Designing a minibinder against a Bacillus TetR/AcrR family regulator

The site on this Bacillus TetR/AcrR family transcriptional regulator poses a problem of mixed chemistry. Its helices and loops place leucine, alanine and threonine side chains close to many acidic ones, so a binder must cover nonpolar surface while accommodating carboxylates that are costly to strip of water.

Target sequence: MTKQLTRERIIQAALNLFKEKGFTAASTREIAEKAGVNHLTLFRHFGNKKNLFRESVIQHVTTDDFIRGLEEHLTGNLLADLTLIAETYFEENLEKDSVFWVYFRESTQDSGISELIMEIPRRLNRFLASYLAKHHNRQNISKERFCILSSMFFGLLNQYIMFHHLPAFKEAFYDQPEDYIEECVELFHARLEKEVLS

Starting binder sequence: SEKEKRRKITKILREAILEIRDNFKNNDEDIKKFVKRILKDPDITPKVVARVVKFVGRYDPQVGKRVLFHFSEAAPHLAAL

This is the structural model for those sequences.
């Protein structure tokens, strides 16, 4: 087994277990077992559980793979690009076994990894704000304002994800994720088209 | 299954972007190939077709109409929207 293939197997096993159990309950011994490696091999590759969490959850899923996959397909057409970003975000996060629930669980717990999990929203916010500044910059828009707008866009998506899994929500609301995305995209696009006037 | 359906949709949208960028504007044969490739998946529904057509139309309304036409020619039951 090459070192890179072994490393990738450990990352994937860790990602799956962290998504299922969260940081505290996930055992590195169980991760090693699921990856088909001994415990020493895991620690040789990653050093400790916190670094394994960073490499598997923070860097692998939410920043490097997500952003890189999107950047190859963004065209500068705001409506199409925002739609693809939202659809991809829901693909990654709408289901119960998603990284969103690791983020949500850890953000409400005193688990000692708060600074690590804040890297997720920071990286996503920086990505979208940079995209907007690069492709849709209007007169008198600061980078700080693009950061606010970007956090609001993901905030709309996160609210849907959070409520989507509540049983009362499914019964109380007509809601199709594609319709929600459409409205989010239209609202955000309309806001960006007006900013020149303020 | 819902995750798998969503992954299929994002893959189709990404493919559509690449085709629009490189091929679709001036070449109906490439649009026809794109439509046929999508229709190879037996799980494609009228809702998915509508989403693809709408997505492409947001980029270029005339290309969106041509994509709809080729869907309606190859699979009329899916293009009813």
């Amino acid at each position: 087994m090459t070192k890179q293939l072994t490393r990738e197997r450990i990352i994937q096993a860790a990602l799956n277990l962290f998504k299922e159990k969260g940081f505290t309950a996930a055992s590195t011994r169980e991760i090693a077992e699921k990856a088909g490696v001994n415990h020493l091999t895991l620690f040789r590759h990653f050093g400790n559980k916190k670094n394994l969490f960073r490499e598997s959850v923070i860097q692998h899923v939410t920043t490097d793979d997500f952003i890189r996959g999107l950047e190859e397909h963004l065209t500068g057409n705001l409506l199409a690009d925002l739609t693809l970003i939202a659809e991809t975000y829901f693909e990654e996060n709408l289901e119960k076994d998603s990284v969103f629930w690791v983020y949500f669980r850890e953000s409400t717990q005193d688990s000692g990894i708060s600074e690590l999990i804040m890297e997720i929203p920071r990286r996503l916010n920086r990505f979208l704000a940079s995209y907007l500044a690069k492709h849709h910059n209007r007169q008198n828009i600061s980078k700080e304002r693009f950061c606010i707008l970007s956090s609001m866009f993901f905030g709309l998506l996160n609210q849907y994800i959070m409520f989507h899994h509540l049983p009362a929500f499914k019964e109380a609301f007509y809601d199709q994720p594609e319709d929600y995305i459409e409205e989010c995209v239209e609202l955000f696009h309309a806001r960006l088209e007006k900013e020149v006037l303020s | 299954s819902e995750k798998e359906k969503r992954r299929k949709i994002t893959k189709i949208l990404r493919e559509a972007i690449l085709e629009i960028r490189d091929n679709f504007k001036n070449n109906d044969e490439d649009i026809k190939k794109f439509v046929k490739r999508i229709l190879k998946d037996p799980d494609i529904t009228p809702k998915v077709v509508a989403r693809v057509v709408k997505f492409v139309g947001r980029y270029d309304p005339q290309v969106g109409k041509r994509v709809l036409f080729h869907f309606s020619e190859a699979a009329p039951h899916l293009a009813a929207l």

The 81-residue binder meets the site with helices 1 and 3. Helix 1 lies against target H73 and the stretch from L84 to E95, while helix 3 spans target T75 to T83 and an acidic patch between Q176 and E186. Each round makes a swap in the running best, initially the starting design, and is judged against it. All structures and effects on binding are computed estimates, and none has been tested by experiment.

Round 1. As a result of I9->Y in binder helix 1, predicted affinity increases. The isoleucine only grazes target E87, whereas the tyrosine rests against it and reaches target E178. Nearby, binder R51 trades its salt bridge with target E87 for one with E178, and binder K47 loses its hold on E178. A longer side chain with a polar tip plausibly suits this acidic gap, although the rearranged charges may also contribute. The Y9 design becomes the running best.

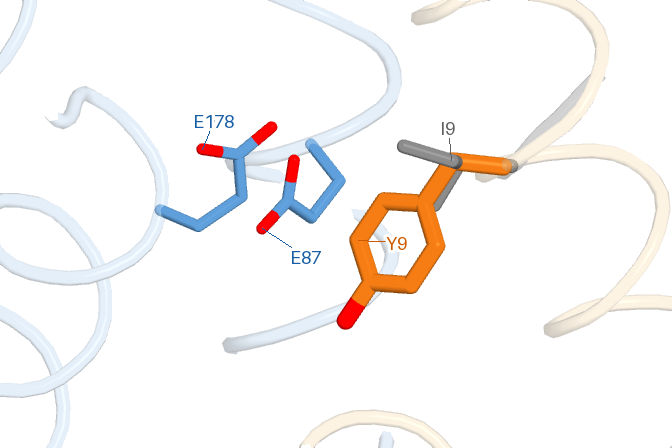
The I9->Y swap beside target E87 and E178, with the old side chain gray, the new one orange and target residues blue. Here and below, any dashes link polar atoms that lie close in one sampled model; the text follows the consensus of the predictions, so the two can differ.

Round 2. Following K3->E, near the start of binder helix 1, the target is expected to be bound about as well as by the running best. Like the lysine, the glutamate lies against target E95, and it adds a hydrogen bond to the backbone of target K96. Binder R7 shifts its salt bridge from target E91 to E95, which binder R6 releases. These exchanges may offset one another, leaving little preference for either charge. K3 stays.

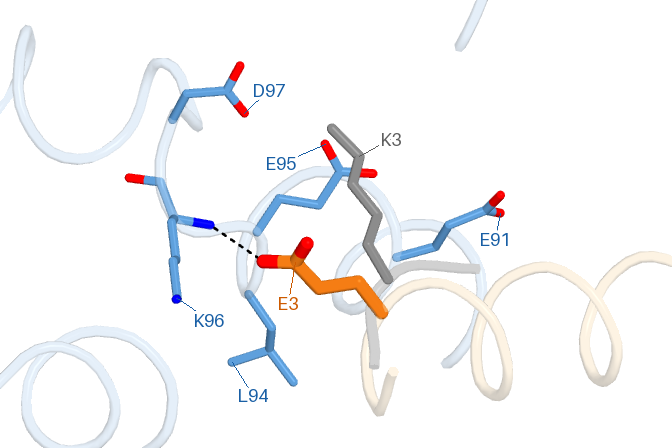
The K3->E swap near target E95 and K96.

Round 3. Carrying F55->Q in helix 3, the design is predicted to be a far weaker binder than the running best. The phenylalanine covers target A80 and T83, whose small side chains leave room for a broad ring. The glutamine variant yields no reliable model of the complex, so its contacts are unknown, but a flexible amide is probably a poor substitute for that nonpolar face. F55 is retained.

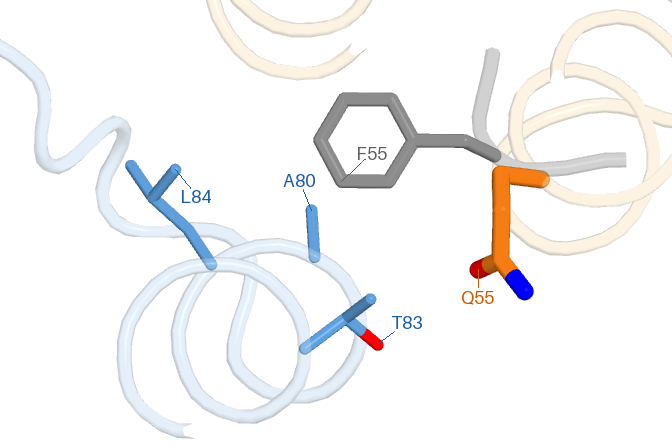
The F55->Q swap beside target A80, T83 and L84.

Round 4. Once R51->H is made in binder helix 3, the modelled interaction is preserved at about the level of the running best. The arginine hydrogen-bonds to target Q176 and forms salt bridges with E178 and D179. The histidine sits against these acids and hydrogen-bonds to D179, which also gains a salt bridge from binder K47. A polar contact, perhaps helped by that lysine, seems sufficient here. With no clear gain, R51 remains.

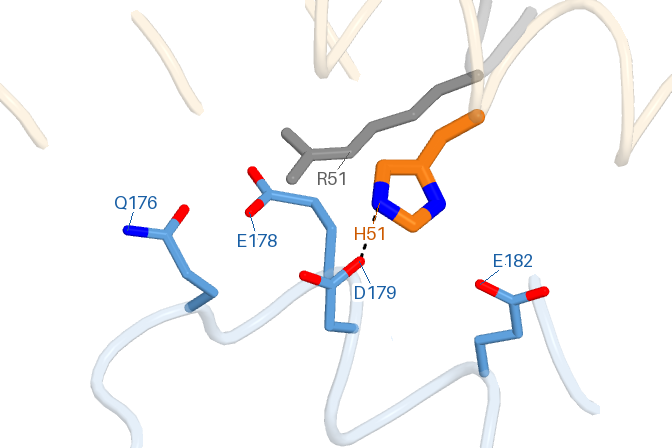
The R51->H swap among target Q176, E178 and D179.

Round 5. As a result of F55->I in binder helix 3, computed affinity falls sharply. The ring that covers target A80 and T83 is removed, and the variant cannot be placed on the target with confidence. Isoleucine is strongly hydrophobic, so oiliness alone is evidently not enough: its shorter, branched side chain probably lacks the reach and flatness of phenylalanine. The swap is discarded.

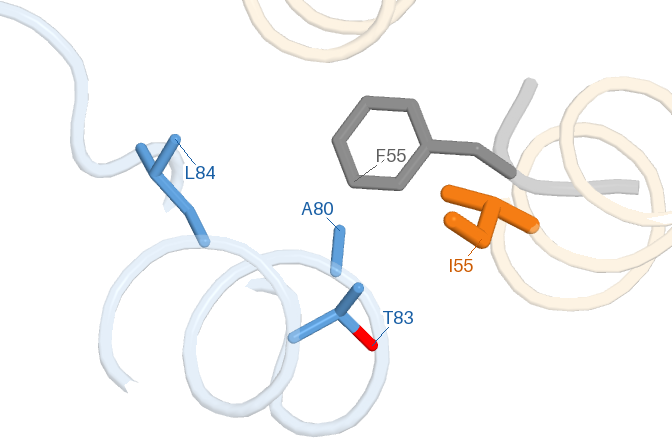
The F55->I swap facing target A80, T83 and L84.

Round 6. Following R14->Q in binder helix 1, the target should, by prediction, be bound about as well as by the running best. The arginine lies along target H73 and L84, hydrogen-bonds to T88 and pairs with the charge of E91. Glutamine keeps only the contact with H73. The contacts do not explain why so much can be lost at so little cost, though solvent-exposed polar bonds often yield little net energy. The running best keeps R14.

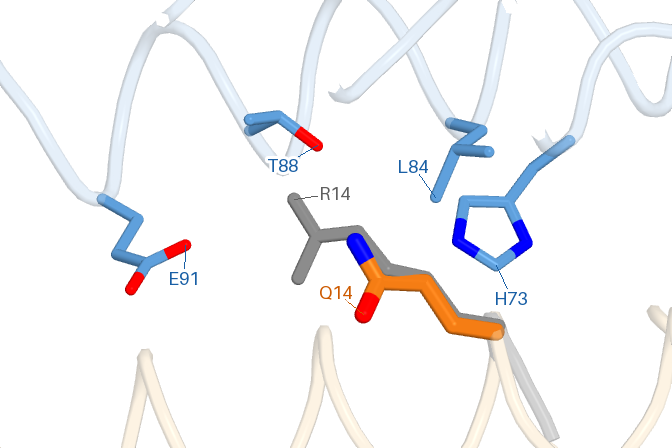
The R14->Q swap with target H73, L84, T88 and E91.

Round 7. Carrying R51->F in helix 3, the design is probably a weaker binder than the running best, according to the modelling. The arginine's bonds to target Q176, E178 and D179 are beyond phenylalanine's chemistry, and no trustworthy bound arrangement emerges. Since histidine is tolerated, a ring as such is unlikely to be the problem. More likely, these carboxylates need a neighbor that can donate a hydrogen bond. R51 stays.

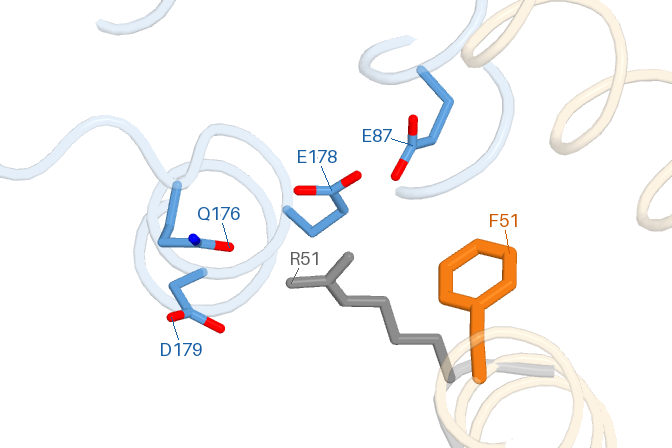
The R51->F swap near target Q176, E178 and D179.

Round 8. Once E73->K is made in binder helix 4, the predicted interaction is essentially unchanged. Neither side chain touches the target consistently, although a hydrogen bond appears elsewhere, between binder Y59 and target T75. Adding positive charge away from the interface appears to achieve little, even against an acidic site. The swap is not carried forward.

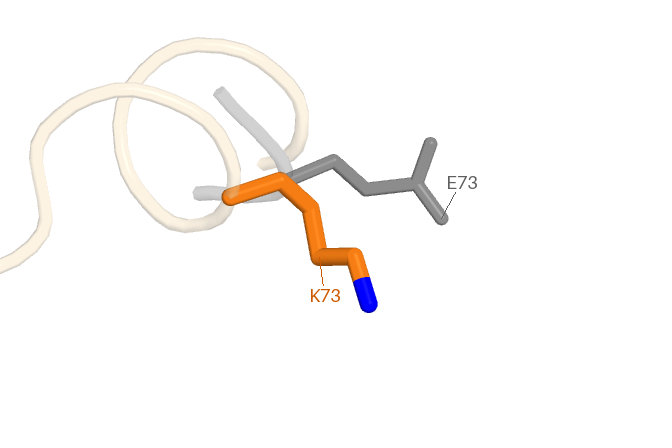
The binder's E73->K swap, with no target residue close enough to be drawn.

Round 9. As a result of R58->K in binder helix 3, predicted affinity holds about steady. The arginine leans on target L79, hydrogen-bonds to T83 and makes salt bridges with E182 and E186. Lysine retains the L79 contact and the bridge to E186. The links to T83 and E182 therefore seem to contribute little. R58 is left in place.

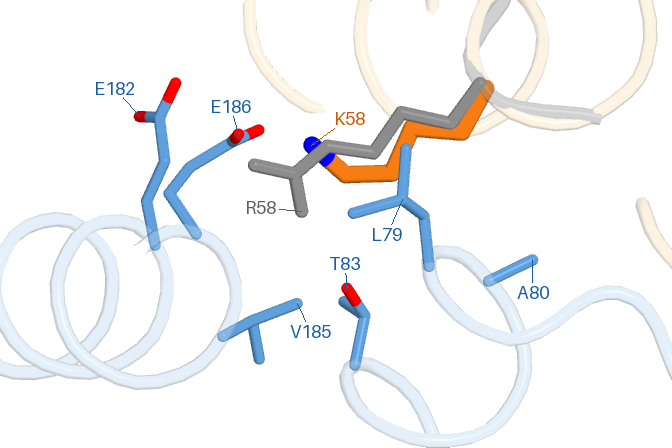
The R58->K swap beside target L79, T83, E182 and E186.

Round 10. Following F55->K in binder helix 3, the target is predicted to be bound far worse than by the running best. The packing of the ring on target A80 and T83 is given up, and the modelling finds no dependable complex. Lysine has length, but it is narrow and would bring a charge to a largely nonpolar spot. Together with glutamine and isoleucine, it points to a need for a broad aromatic surface. F55 is kept.

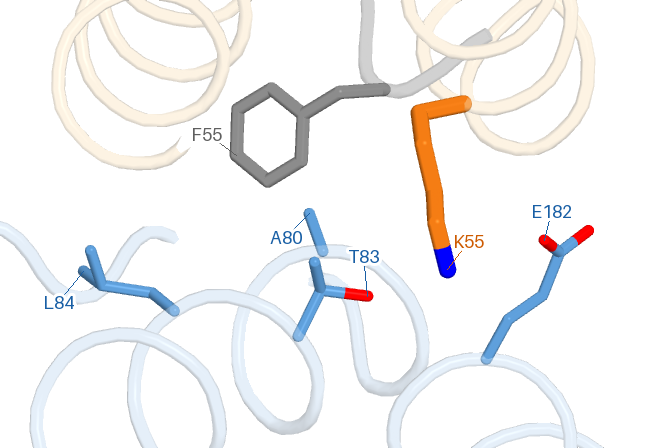
The F55->K swap near target A80, T83, L84 and E182.

Round 11. Carrying I17->F in helix 1, the design is expected to be a weaker binder than the running best. The isoleucine nestles against target H73 and L84, while the position of the phenylalanine variant on the target is uncertain. Both residues are hydrophobic, so shape is the likely cause: a rigid ring may crowd a space that a compact side chain already fills. I17 remains.

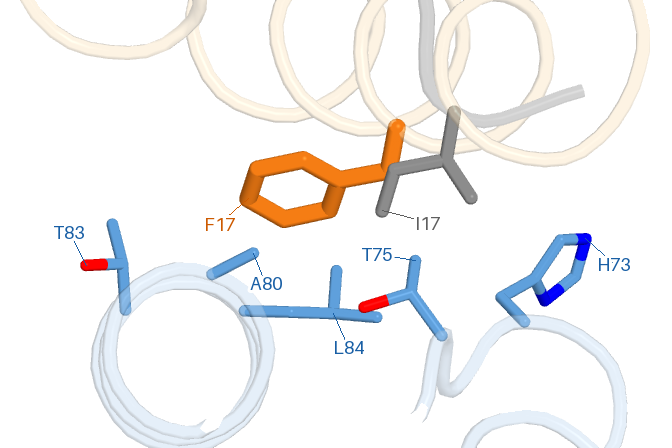
The I17->F swap beside target H73, T75 and L84.

Round 12. Once R14->L is made in binder helix 1, the computed interaction is undermined. Leucine cannot reproduce the arginine's bonds to target T88 and E91, and no convincing bound structure is obtained. Those bonds cannot be the whole explanation, because glutamine also loses them without a clear penalty. The position may instead prefer a slender, polar-tipped side chain to a branched hydrocarbon. The swap is set aside.

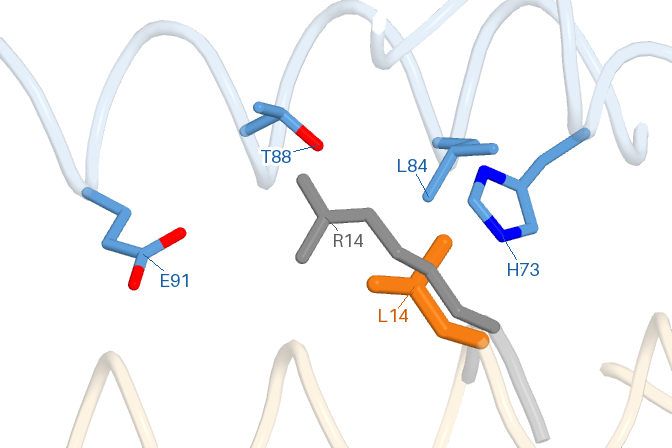
The R14->L swap among target H73, L84, T88 and E91.

Round 13. As a result of R7->I in binder helix 1, modelled affinity stays about level. The isoleucine still rests on target E91 but gives up the arginine's salt bridge to it. Meanwhile binder R6 settles against target F90, and binder K47 pairs with target D179. The lost bridge is apparently either weak or compensated. R7 stays.

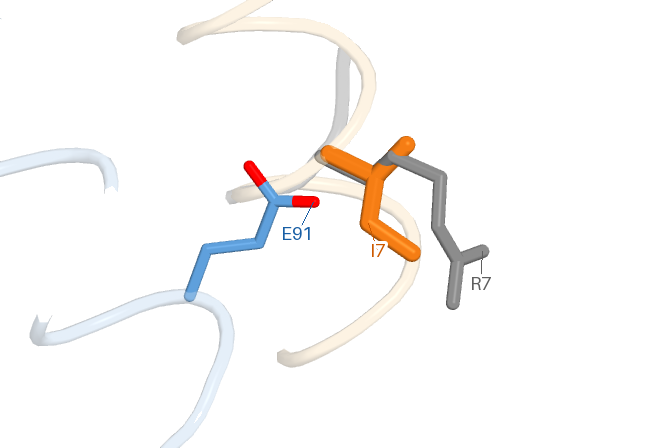
The R7->I swap next to target E91.

Round 14. Following R58->Y in binder helix 3, the target is predicted to be bound far better than by the running best. The arginine's bonds to target T83, E182 and E186 disappear. The tyrosine instead covers target A80 as well as L79, and forms a backbone-mediated hydrogen bond with target N77. Binder K54 takes over the salt bridge to target E186, while binder T10 loses some packing against target E91. The ring probably buries this nonpolar patch more fully than arginine or lysine can, and the acid still has a partner. The design with Y9 and Y58 becomes the running best.

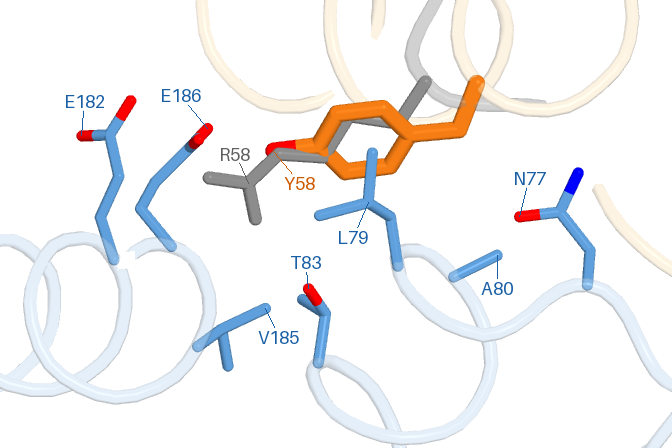
The R58->Y swap with target N77, L79, A80, E182 and E186.

Round 15. Carrying Y59->M in helix 3, the design is likely, on the computed evidence, to be a stronger binder than the running best. The tyrosine touches target T75, N77 and A80, whereas the methionine touches only A80. Binder I17 now reaches target T75, and binder R21 loses a hydrogen bond to the backbone of target E72. These contacts do not readily explain the gain, though a flexible side chain may let its neighbors, including Y58, settle more comfortably. M59 is carried forward.

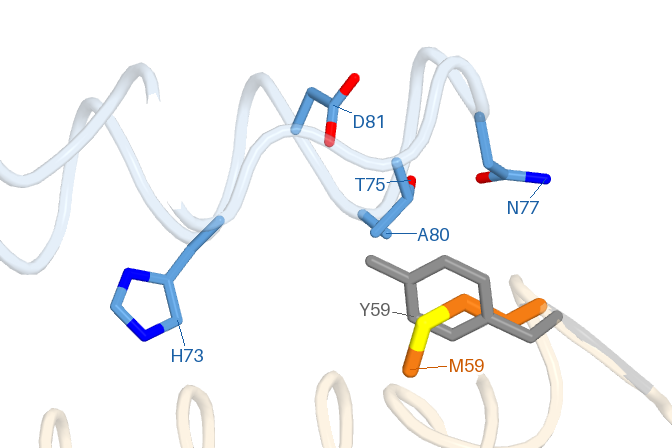
The Y59->M swap near target T75, N77 and A80.

The best design overall combines I9->Y, R58->Y and Y59->M. It is predicted to bind far better than the starting design, and its interface is modelled with confidence.

Final binder sequence: SEKEKRRKYTKILREAILEIRDNFKNNDEDIKKFVKRILKDPDITPKVVARVVKFVGYMDPQVGKRVLFHFSEAAPHLAAL

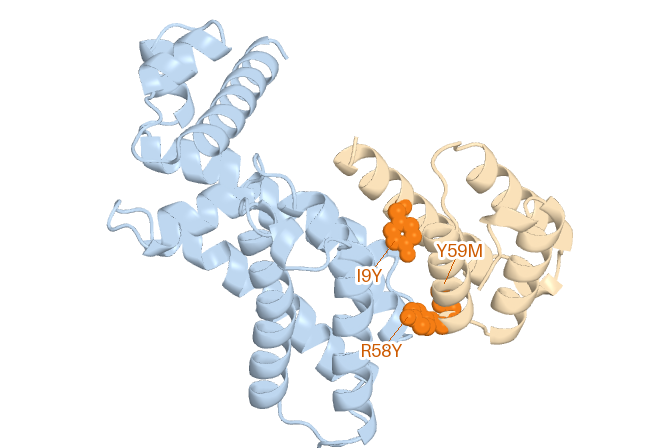
The final complex, with the target pale blue, the binder pale orange and the side chains that differ from the start shown as orange spheres.

The predictions favor a binder that covers target L79, A80 and T83 with aromatic rings: phenylalanine at binder position 55 and tyrosine at 58, with a flexible methionine beside them at 59. In helix 1 they favor tyrosine at 9, against target E87, and a compact isoleucine at 17, near target H73. Binder positions 14 and 51 appear to need polar side chains, though not necessarily charged ones, since glutamine and histidine respectively serve about as well as arginine. Binder K47 and K54 pair with the acidic patch in the final model, but their contribution is untested. The charge changes tried at binder positions 3, 7 and 73 make little predicted difference. The models argue against leucine at 14, phenylalanine at 17 or 51 and, most strongly, the loss of the ring at 55.